Interviewer: The target is a carrier domain-containing protein from an unclassified Paenibacillus.

Target sequence: MTRDYIYEAIVQMITGHMNLPIAPETIAEELPLGDAGLALDSIQIIELAARIESQLGVKLSDSELLDIGGYTLGELLDTLQRRSEAV

Starting nanobody, numbered sequentially along the chain: QVQLQESGGGLVQAGGSLRLSCAASGRTSSIFAVGWFRQAPGKEREFVATVGRAGVSTVYADFVKGRFTLSRDNAKNMVYLQMNSLKPEDTAVYYCGAITEVVENPRVEDVDYWGQGTQVTVSS

The predicted pose of the binder on its target:
Amino acid sequence: MTRDYIYEAIVQMITGHMNLPIAPETIAEELPLGDAGLALDSIQIIELAARIESQLGVKLSDSELLDIGGYTLGELLDTLQRRSEAV
Amino acid sequence: QVQLQESGGGLVQAGGSLRLSCAASGRTSSIFAVGWFRQAPGKEREFVATVGRAGVSTVYADFVKGRFTLSRDNAKNMVYLQMNSLKPEDTAVYYCGAITEVVENPRVEDVDYWGQGTQVTVSS
Repeated sequence: MTRDYIYEAIVQMITGHMNLPIAPETIAEELPLGDAGLALDSIQIIELAARIESQLGVKLSDSELLDIGGYTLGELLDTLQRRSEAV
Repeated sequence: QVQLQESGGGLVQAGGSLRLSCAASGRTSSIFAVGWFRQAPGKEREFVATVGRAGVSTVYADFVKGRFTLSRDNAKNMVYLQMNSLKPEDTAVYYCGAITEVVENPRVEDVDYWGQGTQVTVSS
């Protein structure tokens, strides 16, 4: 999977499937997923992780799920790309 | 449901330019990618180009060779195809297609909603 494809998929999950009130064009890799950026709460992070597994085939570990709220979008993309290439 | 309407087709001389527009309405939040496809008489519909929702993933068919450029205006729910250096073999009905499933390399079979098409004719 290319990094740009993963980025597009995450943007669609957040702004489309999860229907969060975030304009897709305002999302950027340097934004944190949590309060300082996209403001995803723990329930939304769990839903995002489930969608990532379902649509991208990448399962995040329990430790990654605990840490993901502190990630930037770019760090999440790097993690997902690394995991998809390890298959 | 999603509705798509193409515009901007017409007759142009070889080497000329046209800009196609695709207006999306309805449940546009369900769209993952929007693309342009074309169908010449007697041929199957073929992929031209797609752009993702964030506008960072743009894929072009090999025959485009830098002649066509996609752009997207999410505020207006518009996608544009700038076609330059047009050739007679570019003559076709051009269709806008919307894809709702998350897929890496969209194809004709992945399109869920089609527009009615706009005719592009390139004379020699």

Designer: All structures and effects here come from comparing computed predictions, not from measurements.

Interviewer: For the first trial, should I expect R53P to leave binding intact, or change it?

Designer: Change it, for the better, in the prediction. In CDR2, binder Arg53 hydrogen-bonds to target Glu8, Gln12 and Thr15 and lies against Val11 and Pro24. Proline gives up those bonds but sits against Glu8, Val11 and Gln12. Its ring may steady the loop enough to outweigh the loss. R53P becomes the reference.

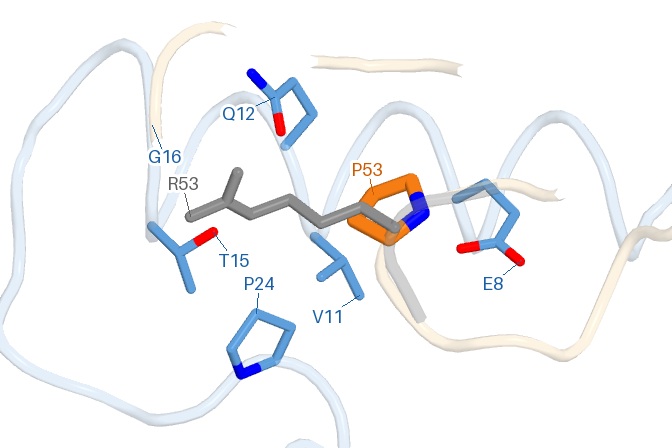
R53P near target Glu8, Val11 and Gln12, with the old side chain gray, the new one orange and target residues blue. Here and below, any dashes link polar atoms that lie close in one sampled model; only those that persist from model to model count as bonds in the text.

Interviewer: I'm deciding whether to order F32Y+A54Q. Does it bind better or worse than the reference?

Designer: Far worse, as modelled. Binder Phe32 in CDR1 rests against target Tyr5, Glu8 and Gln12, while Ala54 touches Val11 and bonds to Glu8 through its backbone. The variant has no reliable placement. Both replacements are larger and more polar, and either could be responsible.

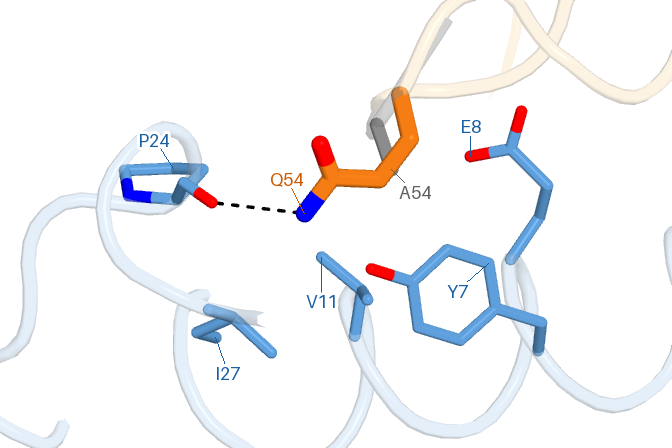
A54Q with target Tyr7, Glu8, Val11 and Pro24.

Interviewer: Does G52L lose affinity?

Designer: Yes, a great deal of predicted affinity. Binder Gly52 in CDR2 only grazes target Glu8, yet with leucine no convincing complex forms. I infer that a bulky side chain crowds the spot where the loop approaches Glu8.

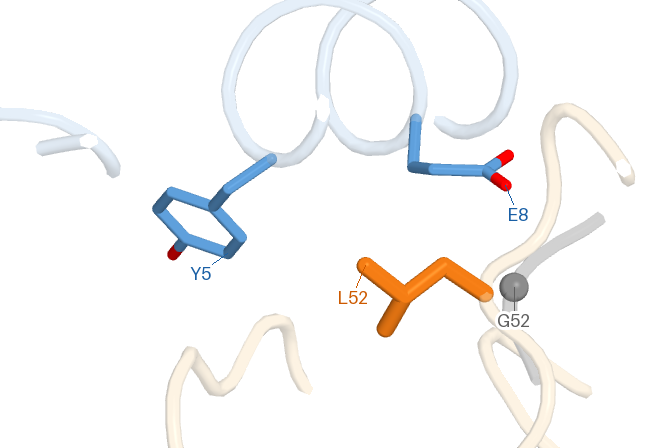
G52L laid onto the reference pose, beside target Tyr5 and Glu8.

Interviewer: Would V103L change binding?

Designer: It leaves predicted binding intact. Valine and leucine at this CDR3 position both just brush target Tyr5, so the extra carbon probably has little to do. Binder Val102 and Glu104 gain hydrogen bonds to target Gln55 and Thr2, with no clear benefit. The reference stays.

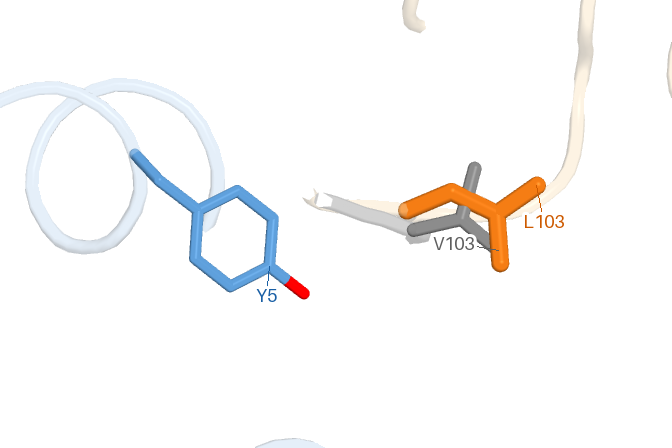
V103L beside target Tyr5.

Interviewer: Is F32Y+E104A better or worse?

Designer: Much worse, by prediction, with no dependable pose. Tyrosine again adds a hydroxyl to binder Phe32. Alanine trims Glu104 in CDR3, which lies along target Met1 and Tyr5 and bonds to the Thr2 backbone. F32Y is common to both failed pairs, which makes it suspect, but it is not isolated.

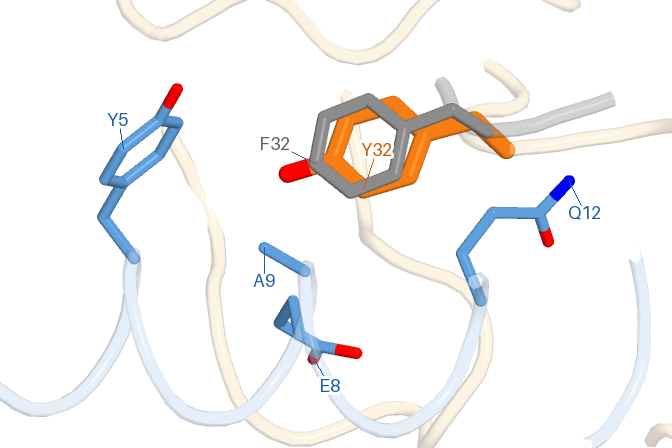
F32Y among target Tyr5, Glu8, Ala9 and Gln12.

Interviewer: Does S30H+I31N+G52R+S57H cost affinity?

Designer: Yes, the predicted loss is large, and the nanobody finds no settled position. Binder Ser30 and Ile31 hardly reach target Gln12, whereas Ser57 contacts Asp4 and Glu8. Arginine at 52 might seem a partner for Glu8, but it could crowd the site as leucine seems to. The other mutations cloud that reading.

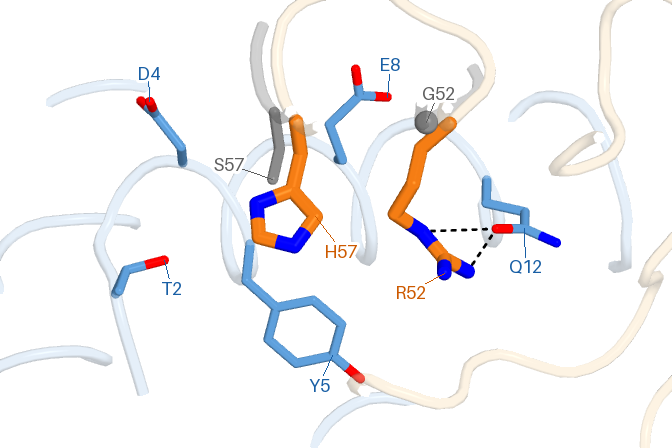
S57H and G52R with target Asp4, Tyr5 and Glu8.

Interviewer: What should I expect from V102P+V103I?

Designer: A large change for the worse in modelled binding. Binder Val102 nestles against target Tyr5, Ala9 and Gln55, and the variant yields no trustworthy pose. Since leucine is tolerated at 103, I suspect the proline, which restricts the backbone and removes its amide hydrogen, though the pair cannot prove it.

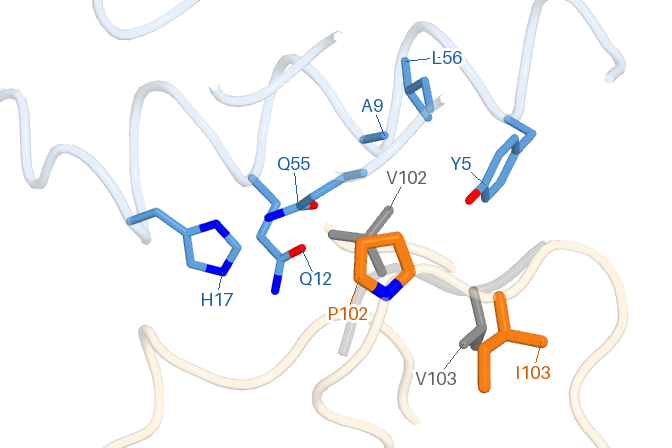
V102P and V103I near target Tyr5, Ala9 and Gln55.

Interviewer: Would I be ordering a better or worse binder with I31P+P53S+T100N+E104A?

Designer: A far worse one, computationally. Binder Ile31 and Thr100 only skim target Gln12 and His17, but the set also removes the Pro53 ring from Glu8, Val11 and Gln12, and the Glu104 side chain from Met1 and Tyr5. No credible arrangement emerges, so the damage cannot be apportioned.

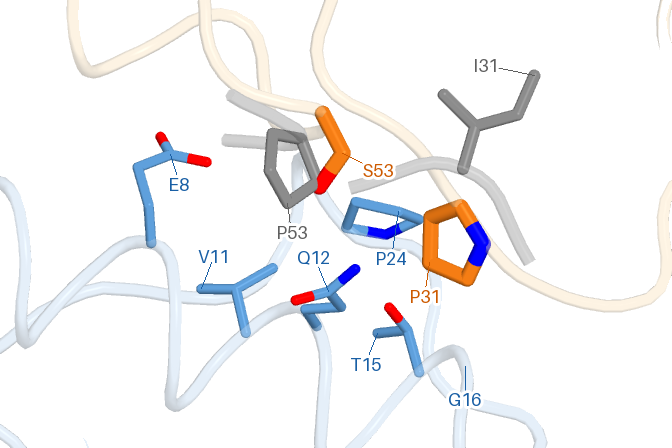
P53S and I31P near target Glu8, Val11, Gln12 and Thr15.

Interviewer: Does E104Y alone lose affinity?

Designer: Yes, predicted affinity falls sharply, and the pose becomes uncertain. Binder Glu104 fits along target Met1 and Tyr5 while bonding to the Thr2 backbone. A broad aromatic ring may not fit there, or this reference may depend on that bond.

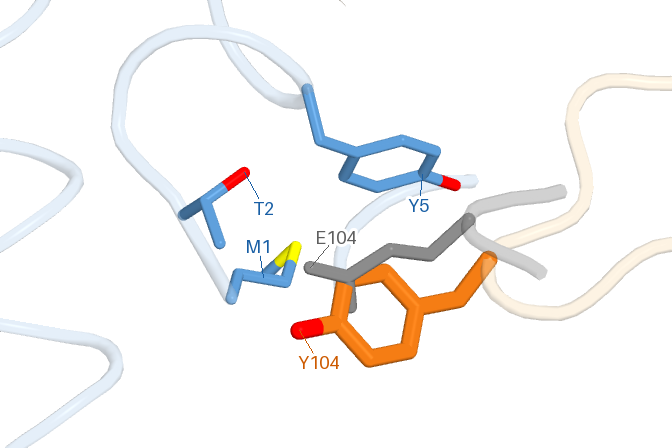
E104Y beside target Met1, Thr2 and Tyr5.

Interviewer: Does I31T+S57Y+E101T+V103P leave binding intact, or change it?

Designer: It changes predicted binding for the better. Binder Thr31, where isoleucine hardly made contact, bonds to target Gln12 through its backbone and lies against Thr15 and Gly16. Tyr57 keeps serine's contact with Asp4 and Glu8 and reaches Tyr5, though the backbone bond to Glu8 drops out. Thr101, replacing a glutamate with no lasting contact, bonds to His17 and touches Gln55. Pro103 still just brushes Tyr5.

Elsewhere, the backbones of binder Ile99 and Thr100 now engage target Gln12, with Thr100 also reaching His17. Binder Ser29 loses its Gln12 bond, and Phe32 leaves Tyr5 and Glu8. The loops appear to resettle, so no single mutation earns the credit. The whole set enters the reference.

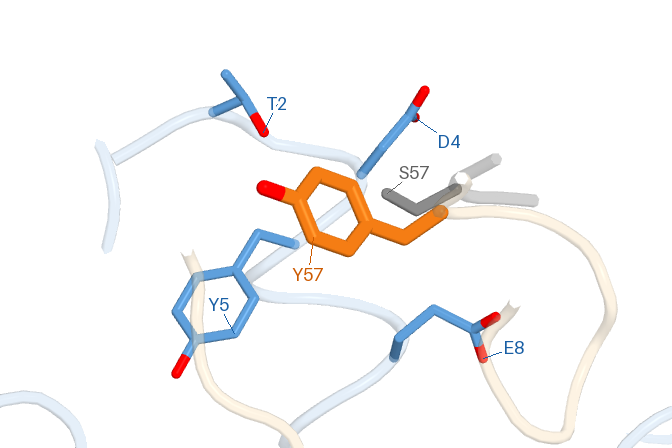
S57Y with target Thr2, Asp4, Tyr5 and Glu8.

Interviewer: Is G55P+Y57D better or worse than that reference?

Designer: Far worse in the model, with no reliable docking. Binder Gly55 only grazes target Glu8, but proline could distort the CDR2 turn. Aspartate replaces the Tyr57 ring with a negative charge beside target Asp4 and Glu8, where repulsion is plausible.

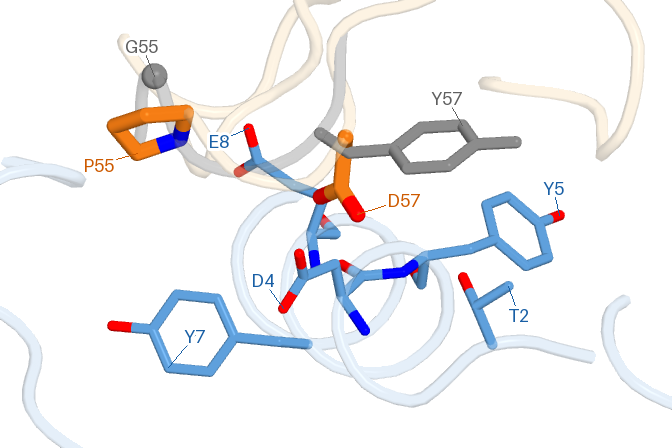
Y57D and G55P laid onto the reference pose, near target Asp4, Tyr5 and Glu8.

Interviewer: Does A33S+P53R+G55P+T100I give up affinity?

Designer: Yes, heavily, according to the prediction. Binder Arg53 regains bonds to target Glu8 and Thr15, Pro55 meets Glu25, and Ser33 remains marginal. But Ile100 loses threonine's backbone bonds to Gln12 and His17, and Thr31 lets go of Gln12, Thr15 and Gly16. The CDR2 gains apparently cannot repay the losses in the other loops.

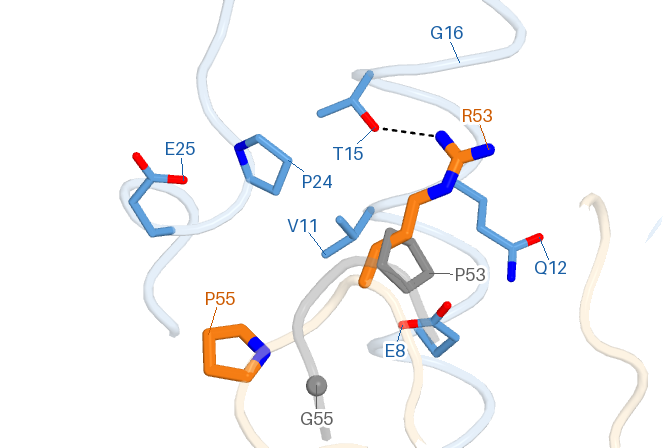
P53R and G55P near target Glu8, Gln12, Thr15 and Glu25.

Interviewer: Should I expect A54T to alter binding?

Designer: Expect it to stay about the same. Binder Thr54 keeps alanine's backbone bond to target Glu8, adds a side-chain bond to it, and touches Tyr7 and Val11. Meanwhile binder Pro53 gains contact with Glu8 and Val102 loses Ala9. The added contacts bring no clear predicted gain, so alanine stays.

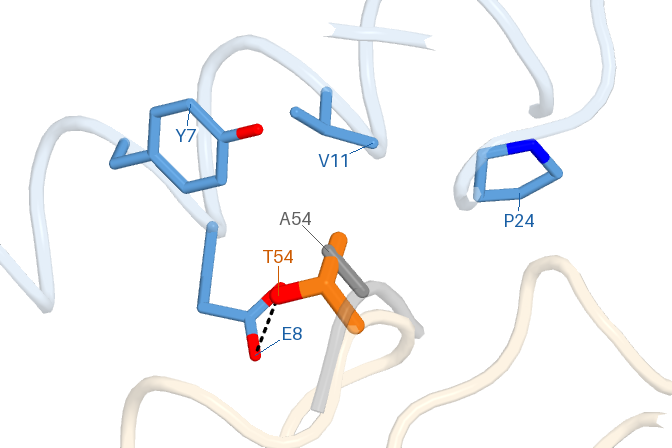
A54T with target Tyr7, Glu8, Val11 and Pro24.

Interviewer: If I order T31Y+P53F+A54Y+E104L, is it better or worse?

Designer: Worse, as computed. All the new aromatic rings reach target Pro24, but binder Tyr31 loses the backbone bond to Gln12, as does Thr100. The backbone bond to Glu8 shifts from position 54 to Phe53, and Leu104 keeps glutamate's contacts with Met1 and Tyr5. Added bulk may be easing the loops away from Gln12.

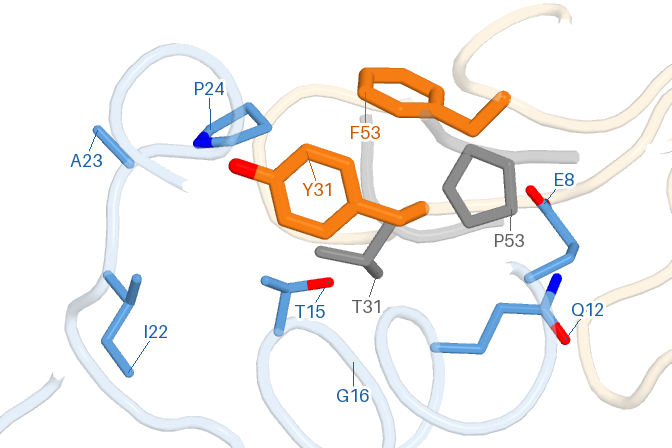
T31Y and P53F near target Gln12, Thr15 and Pro24.

Interviewer: Does E104V lose affinity?

Designer: No, predicted affinity is preserved. Binder Val104 loses target Met1 but stays against Tyr5. In this reference Glu104 already lacks its bond to Thr2, so its charge seems dispensable. Tyrosine's earlier failure may reflect its size or the different surrounding loops. With no gain, glutamate remains.

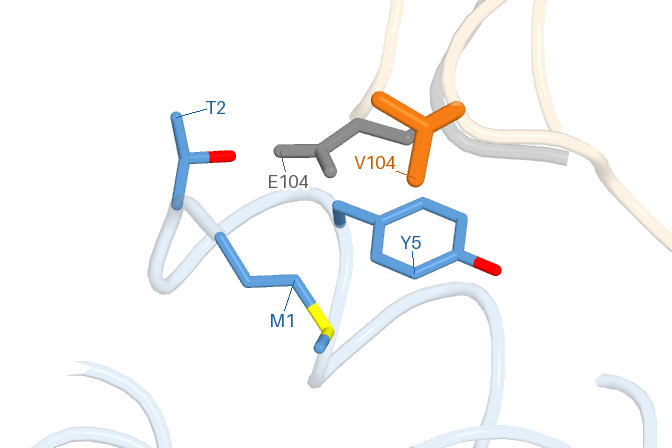
E104V beside target Met1, Thr2 and Tyr5.

Interviewer: Would G52V+P53E leave binding intact?

Designer: No, modelled binding gets far worse, without a convincing pose. Binder Gly52 now bonds to target Glu8 through its backbone, and Pro53 rests on Gln12 and Pro24. Valine fits the pattern of apparent crowding at 52, though glutamate also removes the proline and brings like charge near Glu8.

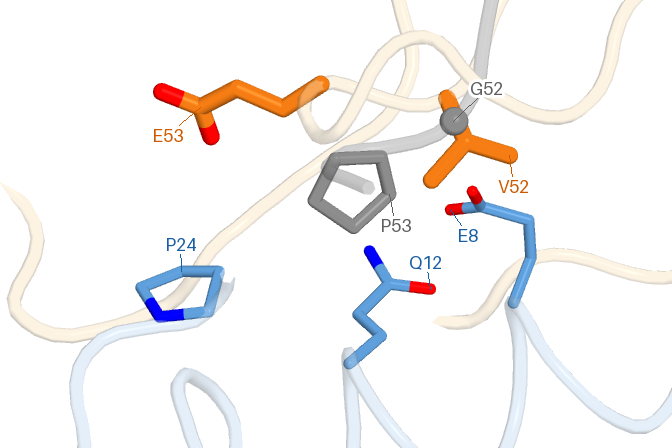
P53E and G52V with target Glu8, Gln12 and Pro24.

Interviewer: Is T31Q+G55Q+I99E+T100I a better or worse order?

Designer: Much worse, in the prediction. Binder Gln31 and Ile100 retain their backbone bonds, and new bonds form from Gln31 to target Thr15 and from binder Gln55 to target Glu8. However, Glu99 loses isoleucine's backbone bond to Gln12, binder Thr101 loses its bond to His17, and Val56 stops resting on Glu8. These mixed changes don't fully explain so large a drop.

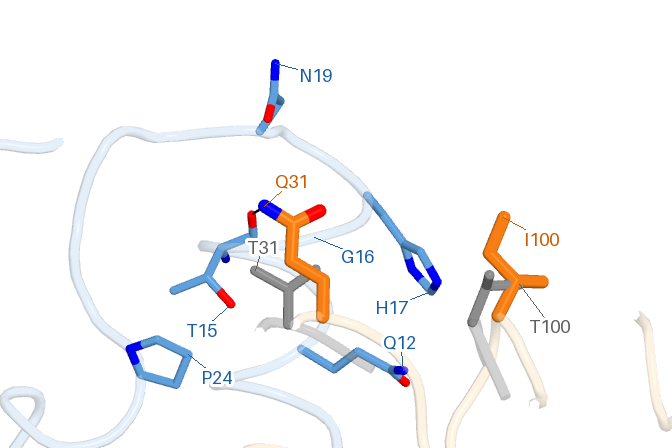
T31Q and T100I near target Gln12, Thr15, Gly16 and His17.

Interviewer: Does G55P+E104D lose affinity?

Designer: Yes, a large predicted loss, with no dependable placement. Aspartate shortens the binder side chain lying along target Met1 and Tyr5, and proline replaces the flexible Gly55 near Glu8. Every variant carrying G55P fares badly, which points to the turn, but that mutation never appears alone.

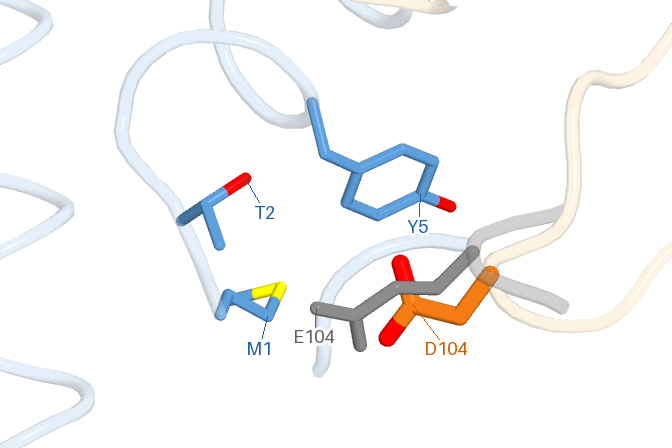
E104D laid onto the reference pose, beside target Met1, Thr2 and Tyr5.

Interviewer: And should V34M+I99L leave binding intact, or change it?

Designer: Change it, for the better, as modelled. Neither valine nor methionine at binder position 34 in CDR1 holds a target contact, and Leu99 keeps isoleucine's backbone bond to Gln12. Binder Pro53 and Val102 gain contact with target Glu8, and Ala54 with Pro24, while Val56 stops resting on Glu8 and Thr101 leaves His17. The contacts don't explain the gain; repacking inside the nanobody may reposition its loops. Both mutations join the reference.

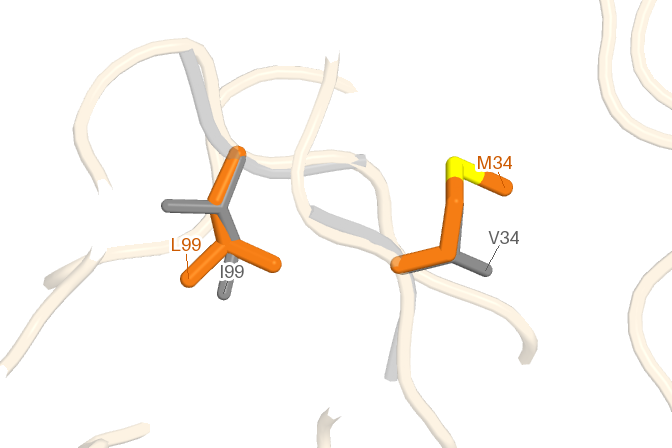
I99L and V34M, with no target residue close enough to be drawn.

Interviewer: Which design is best overall?

Designer: That one, carrying I31T+V34M+R53P+S57Y+I99L+E101T+V103P. It is predicted to bind far better than the starting nanobody, with a confidently modelled interface.

Final sequence: QVQLQESGGGLVQAGGSLRLSCAASGRTSSTFAMGWFRQAPGKEREFVATVGPAGVYTVYADFVKGRFTLSRDNAKNMVYLQMNSLKPEDTAVYYCGALTTVPENPRVEDVDYWGQGTQVTVSS

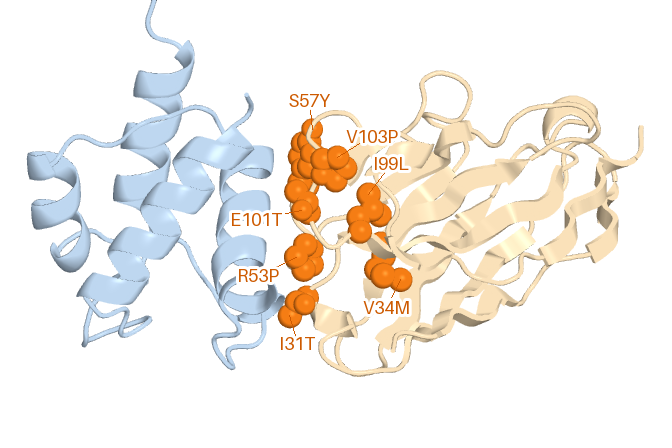
The final complex, with the target pale blue, the binder pale orange and side chains differing from the start as orange spheres.

Interviewer: What does this target want from a binder?

Designer: The predictions favor loops that bring their backbone close to the target helix bearing Glu8 and Gln12. Binder Ala54, Val56 and Tyr57 bond to Glu8 that way, and Thr31, Leu99, Thr100 and Val102 do so to Gln12, with Thr100 also holding His17.

Around those bonds, they favor glycine at binder positions 52 and 55, proline at 53, and a small residue, alanine or threonine, at 54. The best design places an aromatic ring at 57 against target Asp4, Tyr5 and Glu8, compact threonines at 31 and 101, and valine at 102 against Tyr5 and Ala9. Hydrophobic residues at 34 and 99 seem to support the loops, and framework Asn74 bonds to target Glu25. Position 103 is permissive, and 104 accepts glutamate or valine against Tyr5.

The clearest things to avoid are bulk at 52 and, at least in the earlier reference, tyrosine at 104. From combined mutations only, the predictions also warn against tyrosine at 32, proline at 55 or 102, acids at 53, 57 or 99, and aromatic rings crowded into 31, 53 and 54. They favor preserving the backbone's fit to Glu8 and Gln12 over simply adding contacts.